# Substitutions in a minibinder against Cytophagales acylphosphatase

The target is acylphosphatase from Cytophagales: MKNLRILVSGKVQGVFFRASARSEAKAQNLVGFAKNLPDGDVLIEAMGEEESLEKFLKWCSRGPIMAQVNSVKTEEIPLSDFTSFDINY

The starting binder is: SLLDELEQKGEKLVQAVEELGEEGIAKELIEDGAIIYALLANPNATQKDLDKAERIAKKWEKRFKEKGLYNKNVKEAMNAVIDQVRKIIKAKQ

The two are predicted to dock like this:
């Protein structure tokens, strides 16, 4: 069980990245959130099994069809009380 | 912005569909939502582009009704999306 802070940069807002990320995270049994940042990045916290997180990160490098992902930066962070994967506004 | 609100309303519609266990339909909706957003975000959008965006949104409303997916949550979320699309189109005219 790990929790990752994931910063996705590129043309990643206005392409339903957060909705797609939630769908993928649920499929991988991950909890956390996805949030648009004012600078144009998407911030994700994703918590779950290491193998699921590896699959989720691979997905983040591609994103939804209209996204242009330039970078995915990760940092391990403390476990949190997440019970679902949500979109935060 | 009007476009930010469109994406947020589209996200809530996707969530309502996913809560019904319809992940395949939700993925199709995400793709069409991105197309609607791109058409409406285009500063050089023609009237044909705007008509297409509205037509796609209405296609989804009809599809949800025909598939029996038009419960209260989907109906409210779909109405919010359609209203936002029309608001953006009106602002461009």
């Amino acid at each position: 069980m790990k929790n990752l802070r994931i910063l996705v940069s590129g043309k990643v807002q206005g392409v339903f990245f957060r909705a797609s990320a939630r769908s993928e995270a649920k499929a991988q049994n991950l909890v956390g959130f996805a949030k648009n940042l004012p600078d144009g990045d998407v911030l994700i916290e994703a918590m779950g099994e290491e193998e699921s997180l590896e699959k989720f990160l691979k997905w983040c490098s591609r994103g939804p069809i209209m996204a242009q992902v330039n970078s995915v930066k990760t940092e391990e962070i403390p476990l949190s009380d997440f019970t679902s994967f949500d979109i935060n506004y | 912005s009007l476009l930010d609100e469109l994406e947020q309303k589209g996200e809530k519609l996707v969530q309502a569909v996913e809560e019904l266990g319809e992940e395949g339909i939700a993925k199709e909706l995400i793709e069409d939502g991105a197309i609607i957003y791109a058409l409406l975000a285009n500063p050089n959008a023609t009237q044909k582009d705007l008509d297409k965006a509205e037509r796609i949104a209405k296609k989804w409303e009809k599809r949800f009704k025909e598939k029996g997916l038009y419960n209260k949550n989907v109906k409210e979320a779909m109405n919010a999306v359609i209203d936002q699309v029309r608001k953006i189109i009106k602002a461009k005219q």

All structures and binding outcomes here are computer predictions, not measurements.

## Glu7→Lys and Gly10→Ser

With Glu7→Lys and Gly10→Ser in the binder, computed binding falls sharply below that of the starting design, our first baseline. Glu7 forms a salt bridge with target Arg18 and hydrogen bonds to the target backbone at Gly14 and Phe16, while Gly10 only grazes that phenylalanine. The variant cannot be placed reliably. Repulsion between lysine and arginine is a plausible cause, though the serine may contribute.

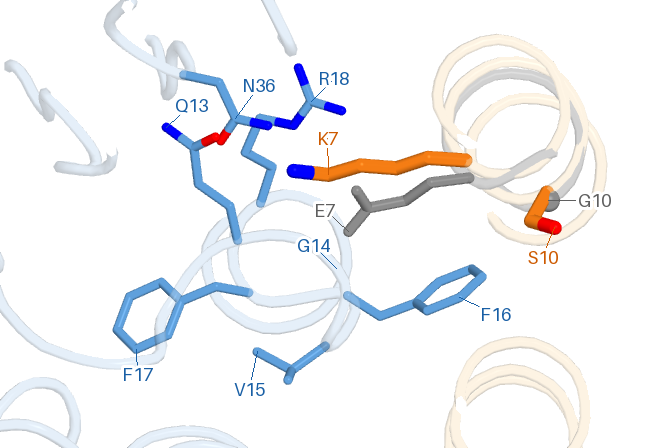
Glu7→Lys and Gly10→Ser overlaid on the starting pose near target Phe16 and Arg18, with old side chains gray, new ones orange and target residues blue. The close-ups each come from a single predicted structure, whose polar contacts are dashed; the text follows the consensus of the predictions, so the two can differ.

## Glu11→Asp, Ile30→Val and Ala34→Leu

Combining Glu11→Asp, Ile30→Val and Ala34→Leu gives a much poorer predicted binder. In the baseline, Glu11 reaches target Arg18, Ile87 and Tyr89, Ile30 lies against target Ala19 and Ser20, and Ala34 meets target Met66. No dependable binding geometry emerges, so the contacts cannot assign blame.

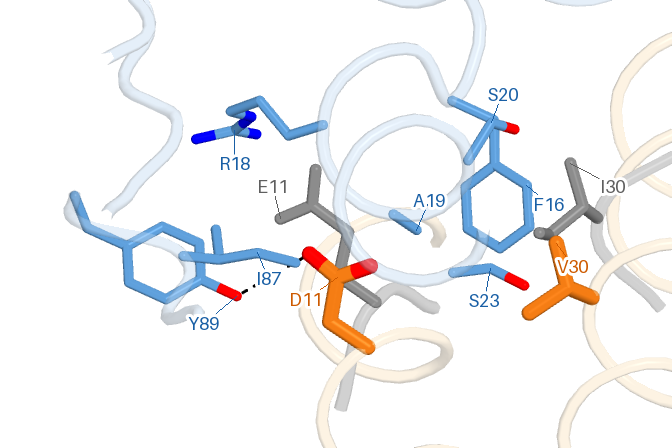
Glu11→Asp and Ile30→Val near target Arg18, Ala19, Ser20 and Tyr89.

## Ile30→Val and Ala34→Ser

The modelled interface deteriorates badly with Ile30→Val and Ala34→Ser, both in helix 2. Valine still touches target Ala19 and Ser20, but serine trades contact with target Met66 for a hydrogen bond to the backbone of target Val15. That bond may be poor compensation for lost nonpolar packing.

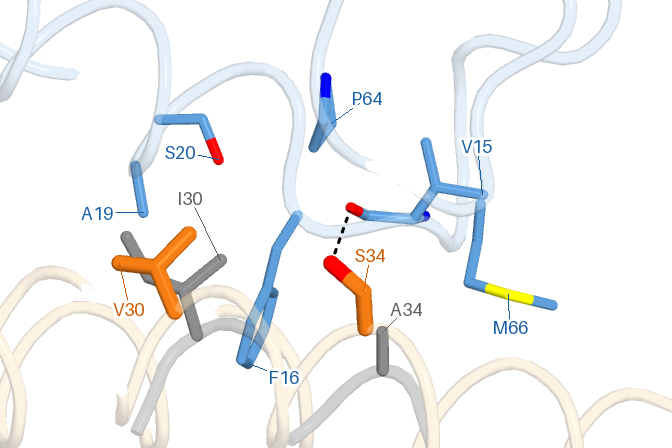
Ile30→Val and Ala34→Ser beside target Val15, Ala19 and Met66.

## Gln8→Met, Ile30→Val and Gly33→Tyr

Together, Gln8→Met, Ile30→Val and Gly33→Tyr are expected to reduce affinity greatly. Methionine keeps glutamine's contact with target Tyr89, valine shifts toward target Ser23, and tyrosine rests on target Phe16. Meanwhile binder Glu7 lets go of target Gly14, suggesting that the bulky ring or the shortened residue 30 changes how the helices sit.

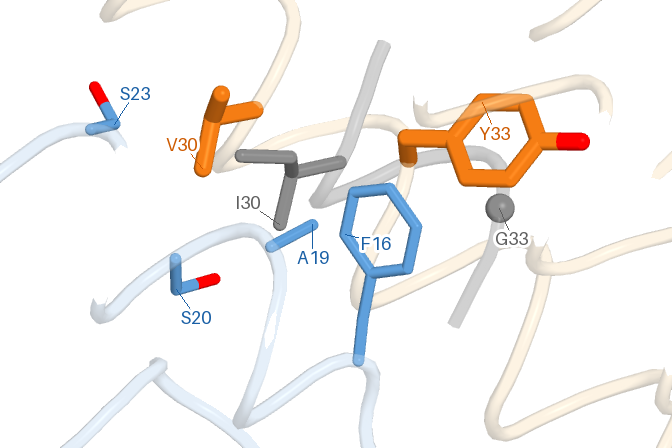
Ile30→Val and Gly33→Tyr with target Phe16, Ser20 and Ser23.

## Gly10→Trp and Glu11→Asp

Computed binding goes up with Gly10→Trp and Glu11→Asp, and this variant becomes the baseline. Tryptophan lies against target Phe16, which glycine hardly reached, and binder Tyr37 joins it. Asp11 gives up the salt bridge to target Arg18 but still engages target Ile87 and Tyr89, and its own backbone hydrogen bonds to target Arg22. These gains apparently outweigh binder Glu7 losing its hydrogen bonds to the target backbone.

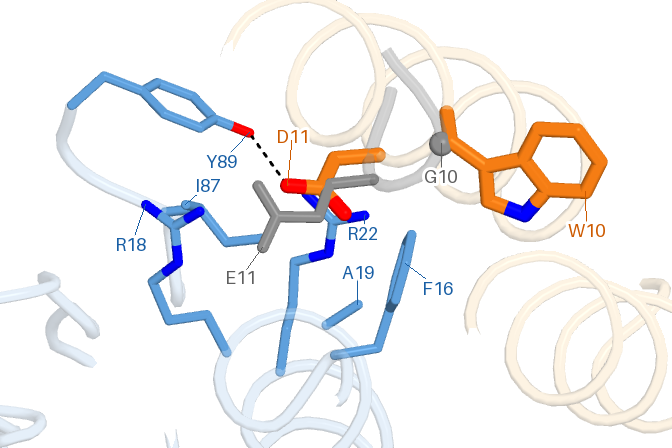
Gly10→Trp and Glu11→Asp among target Phe16, Arg22, Ile87 and Tyr89.

## Trp10→Gly, Gly33→Leu and Lys52→Glu

The variant with Trp10→Gly, Gly33→Leu and Lys52→Glu is a better predicted binder, so all three carry forward. Leucine takes over from tryptophan against target Phe16, covering the hydrophobic ring from helix 2 instead of helix 1. Binder Glu18 gains a hydrogen bond to target Ser23, and binder Glu31 meets target Ile65. Residue 52 makes no lasting target contact, so the relocated packing is the likelier explanation.

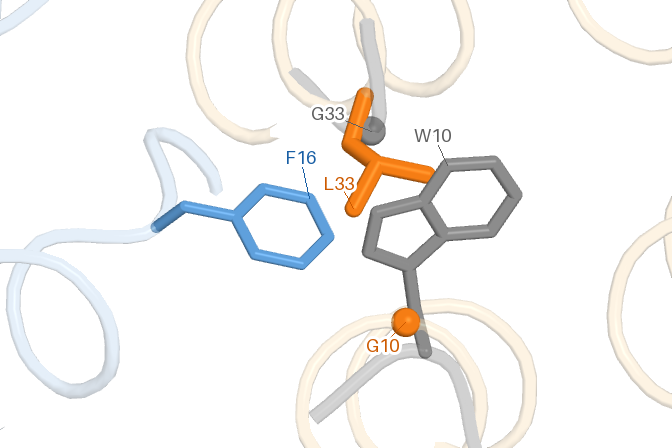
Trp10→Gly and Gly33→Leu around target Phe16.

## Glu31→Arg, Ala77→Gly and Lys87→Ala

Glu31→Arg, Ala77→Gly and Lys87→Ala leave computed binding essentially unchanged, and the baseline stays. Arginine loses glutamate's contact with target Ile65, which therefore seems dispensable. Binder positions 77 and 87, in helix 4, do not steadily engage the target before or after.

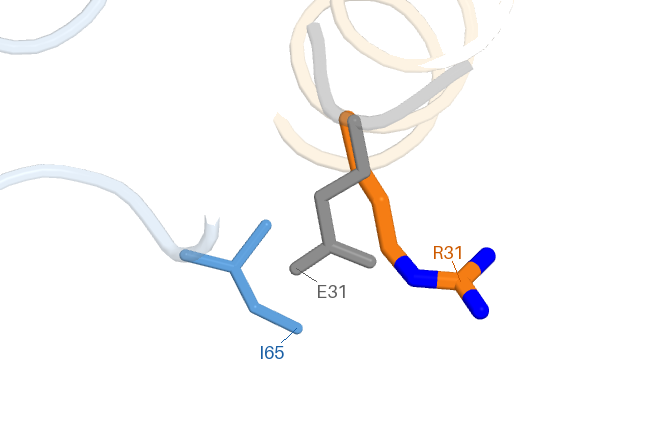
Glu31→Arg and target Ile65.

## Glu23→Asp and Ile30→Leu

With Glu23→Asp and Ile30→Leu, the modelled interface improves, and both enter the baseline. Ile30 by now touches only target Ala19, whereas leucine spans target Phe16, Ala19 and Ser20. Branching farther from the backbone probably lets the same nonpolar volume fit this patch better. Binder residue 23 has no persistent target contact, although its effect is not tested separately.

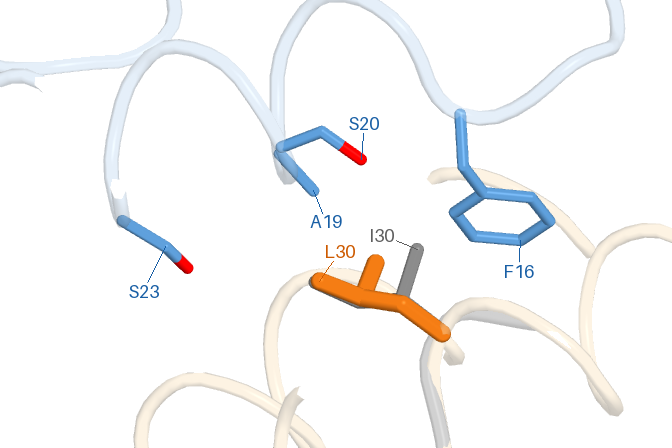
Ile30→Leu facing target Phe16, Ala19 and Ser20.

## Gln15→Ser, Leu33→Phe and Ala34→Val

Computed binding drops steeply with Gln15→Ser, Leu33→Phe and Ala34→Val. Serine hydrogen bonds to target Arg22 where glutamine leaned on it, phenylalanine stays on target Phe16, and residue 34 moves from target Met66 to Ile65. Binder Asp11 and Glu18 lose their hydrogen bonds to target Arg22 and Ser23, respectively. Extra bulk on helix 2 may be displacing helix 1.

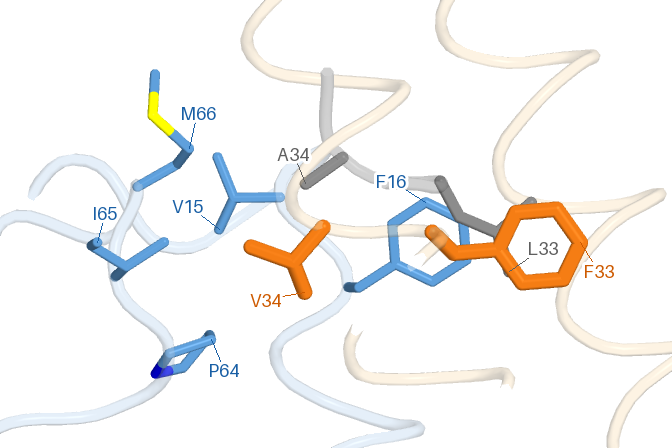
Leu33→Phe and Ala34→Val near target Phe16, Ile65 and Met66.

## Glu18→Asp and Tyr37→Asp

Glu18→Asp with Tyr37→Asp makes a far poorer predicted binder. Glu18 hydrogen bonds to target Ser23 and pairs with target Lys26; the shorter aspartate pairs with target Arg22 and Lys26. At position 37, a ring lying on target Gly14 becomes a carboxylate against target Phe16, probably an unfavorable setting for a charge. Binder Ala34 also leaves target Met66.

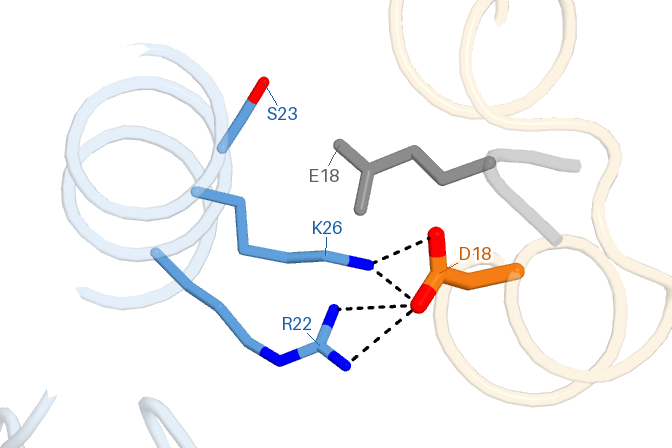
Glu18→Asp beside target Arg22, Ser23 and Lys26.

## Glu7→Trp and Asp11→Ile

The pair Glu7→Trp and Asp11→Ile is expected to reduce affinity severely. Neither replacement can reproduce its acid's interaction: the salt bridge from Glu7 to target Arg18, or the hydrogen bond from Asp11 to target Tyr89. That is a likely cost, but the variant's placement is too uncertain to describe new contacts.

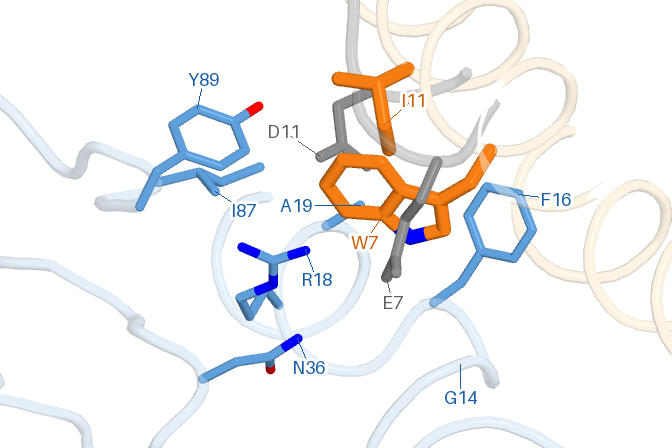
Glu7→Trp and Asp11→Ile with target Phe16, Arg18 and Tyr89.

## Asp11→Ile and Gln15→Asp

The modelled interface deteriorates markedly under Asp11→Ile and Gln15→Asp. Isoleucine nestles among target Phe16, Ala19 and Ile87, and Asp15 forms a salt bridge with target Arg22. However, position 11 loses its hydrogen bonds to target Arg22 and Tyr89, and binder Gln8 separates from that tyrosine. The new contacts seem unable to replace this polar network.

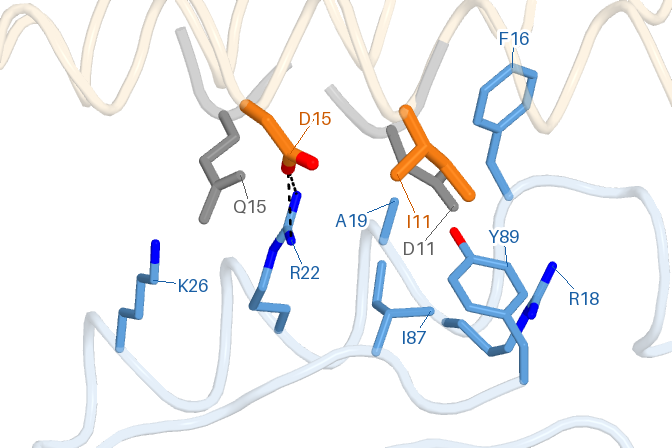
Asp11→Ile and Gln15→Asp near target Arg22, Ile87 and Tyr89.

## Glu7→Asp, Asp11→Met and Gln15→Glu

With Glu7→Asp, Asp11→Met and Gln15→Glu, computed binding goes far down. Asp7 retains the salt bridge to target Arg18, and Glu15 still lies along target Arg22. Methionine spreads over target Phe16, Arg18, Ala19, Ile87 and Tyr89 but makes none of Asp11's hydrogen bonds. Again, broader packing here may be worth less than specific polar contacts.

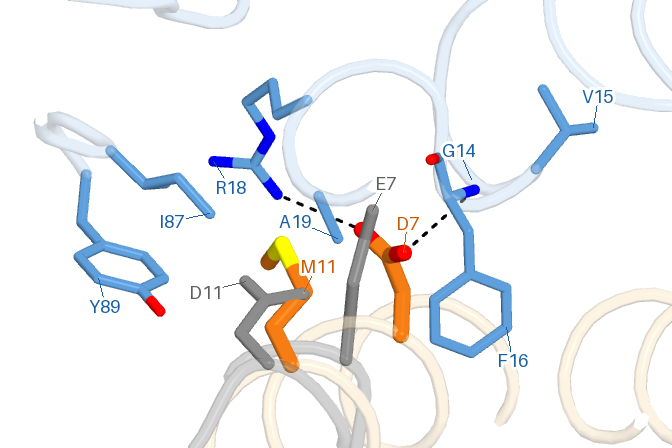
Glu7→Asp and Asp11→Met among target Phe16, Arg18, Ile87 and Tyr89.

## Gln8→Gly and Leu30→Tyr

A much poorer predicted binder results from Gln8→Gly and Leu30→Tyr. Glycine only brushes target Tyr89, where glutamine sat against it, and may also destabilize helix 1. Tyrosine keeps leucine's contacts with target Phe16 and Ser20 but misses Ala19. Either loss could matter.

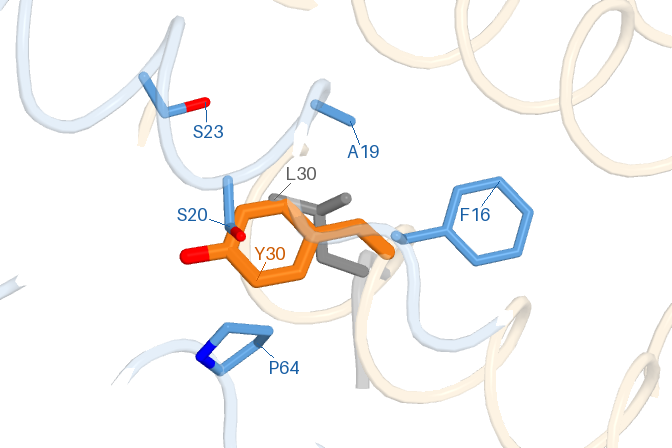
Leu30→Tyr beside target Phe16, Ala19 and Ser20.

## Glu7→Asp and Tyr37→Ile

Glu7→Asp and Tyr37→Ile are expected to reduce affinity substantially. Aspartate still pairs with target Arg18 and adds a hydrogen bond to the backbone of target Phe16. Isoleucine touches that phenylalanine instead of target Gly14, where a flat ring may fit better. Binder Asp11 and Gln15 lose their contacts with target Arg22, suggesting a wider shift.

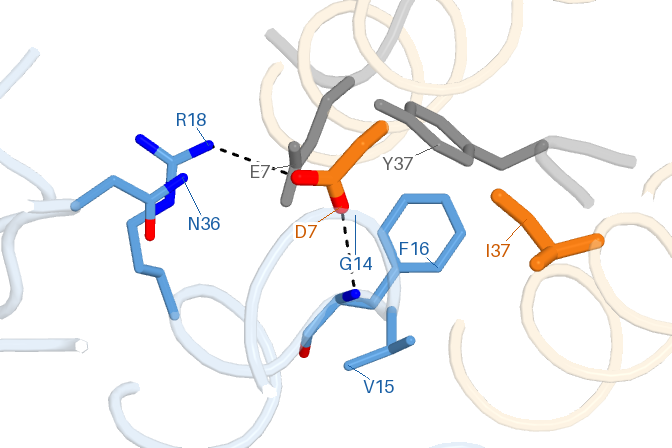
Glu7→Asp and Tyr37→Ile around target Gly14, Phe16 and Arg18.

## Leu30→Glu and Leu33→Met

After Leu30→Glu and Leu33→Met, the modelled interface deteriorates sharply. Methionine preserves contact with target Phe16. Glutamate hydrogen bonds to target Ser20 but abandons target Phe16 and Ala19. Placing a charge by this largely nonpolar patch probably costs more than the hydrogen bonding returns.

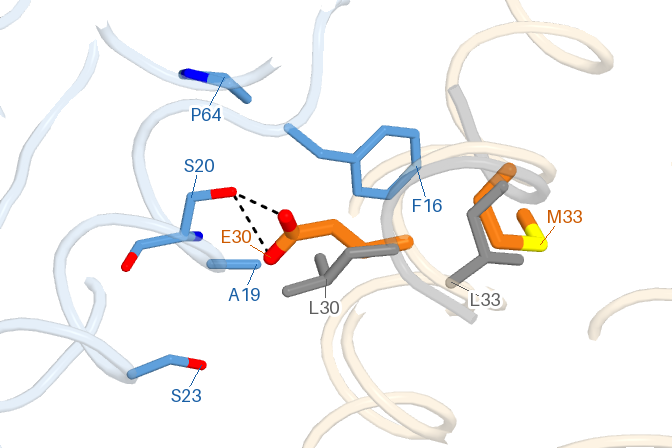
Leu30→Glu and Leu33→Met facing target Phe16, Ala19 and Ser20.

## Glu18→Asp and Tyr37→Gly

Computed binding goes down heavily with Glu18→Asp and Tyr37→Gly. Aspartate again pairs with target Arg22 and Lys26 while missing Ser23. Glycine offers nothing in place of the ring on target Gly14, and binder Ala34 loses target Met66. Because both Asp18 variants also remove Tyr37, the two effects cannot be separated.

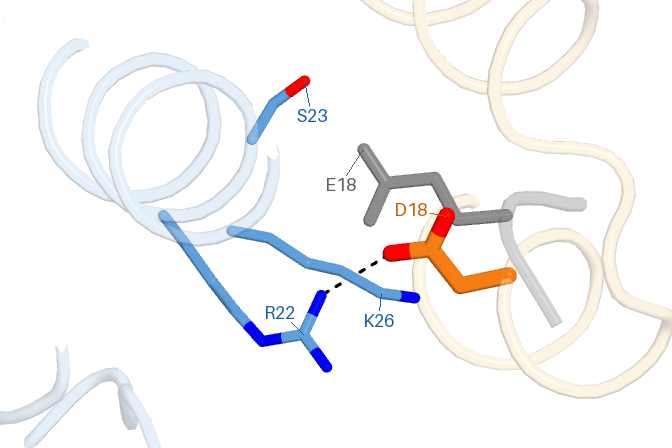
Glu18→Asp with target Arg22, Ser23 and Lys26.

## The final design and what the target wants

The best design carries Glu11→Asp, Glu23→Asp, Ile30→Leu, Gly33→Leu and Lys52→Glu, and is a far better predicted binder than the start: SLLDELEQKGDKLVQAVEELGEDGIAKELLEDLAIIYALLANPNATQKDLDEAERIAKKWEKRFKEKGLYNKNVKEAMNAVIDQVRKIIKAKQ

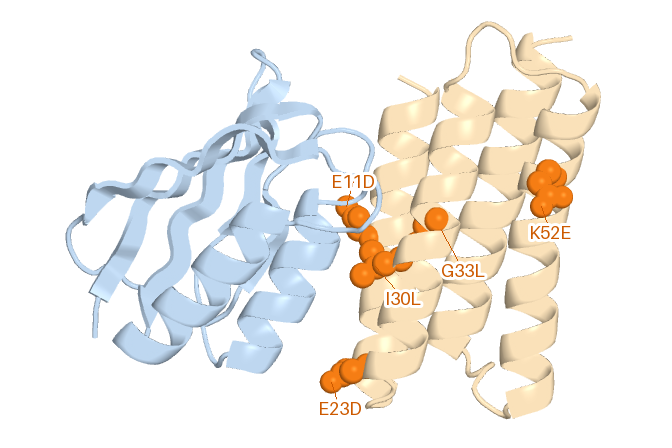
The final complex, with the target pale blue, the binder pale orange and side chains that differ from the start as orange spheres.

On binder helix 1, the predictions favor polar side chains: Glu7 for target Arg18, Gln8 and Asp11 for target Tyr89, Gln15 for target Arg22, and Glu18 for target Ser23 and Lys26. On helix 2 they favor closely fitted nonpolar surfaces: leucines at 30 and 33 around target Phe16, a small alanine at 34 against target Met66, and tyrosine at 37 over target Gly14.

Since substitutions always come in groups, these preferences are inferences. With that caveat, the predictions favor avoiding a positive or bulky residue at binder position 7, a hydrophobic one at 11, valine or a charge at 30, aromatic rings at 30 or 33, anything larger than alanine at 34, and loss of the ring at 37.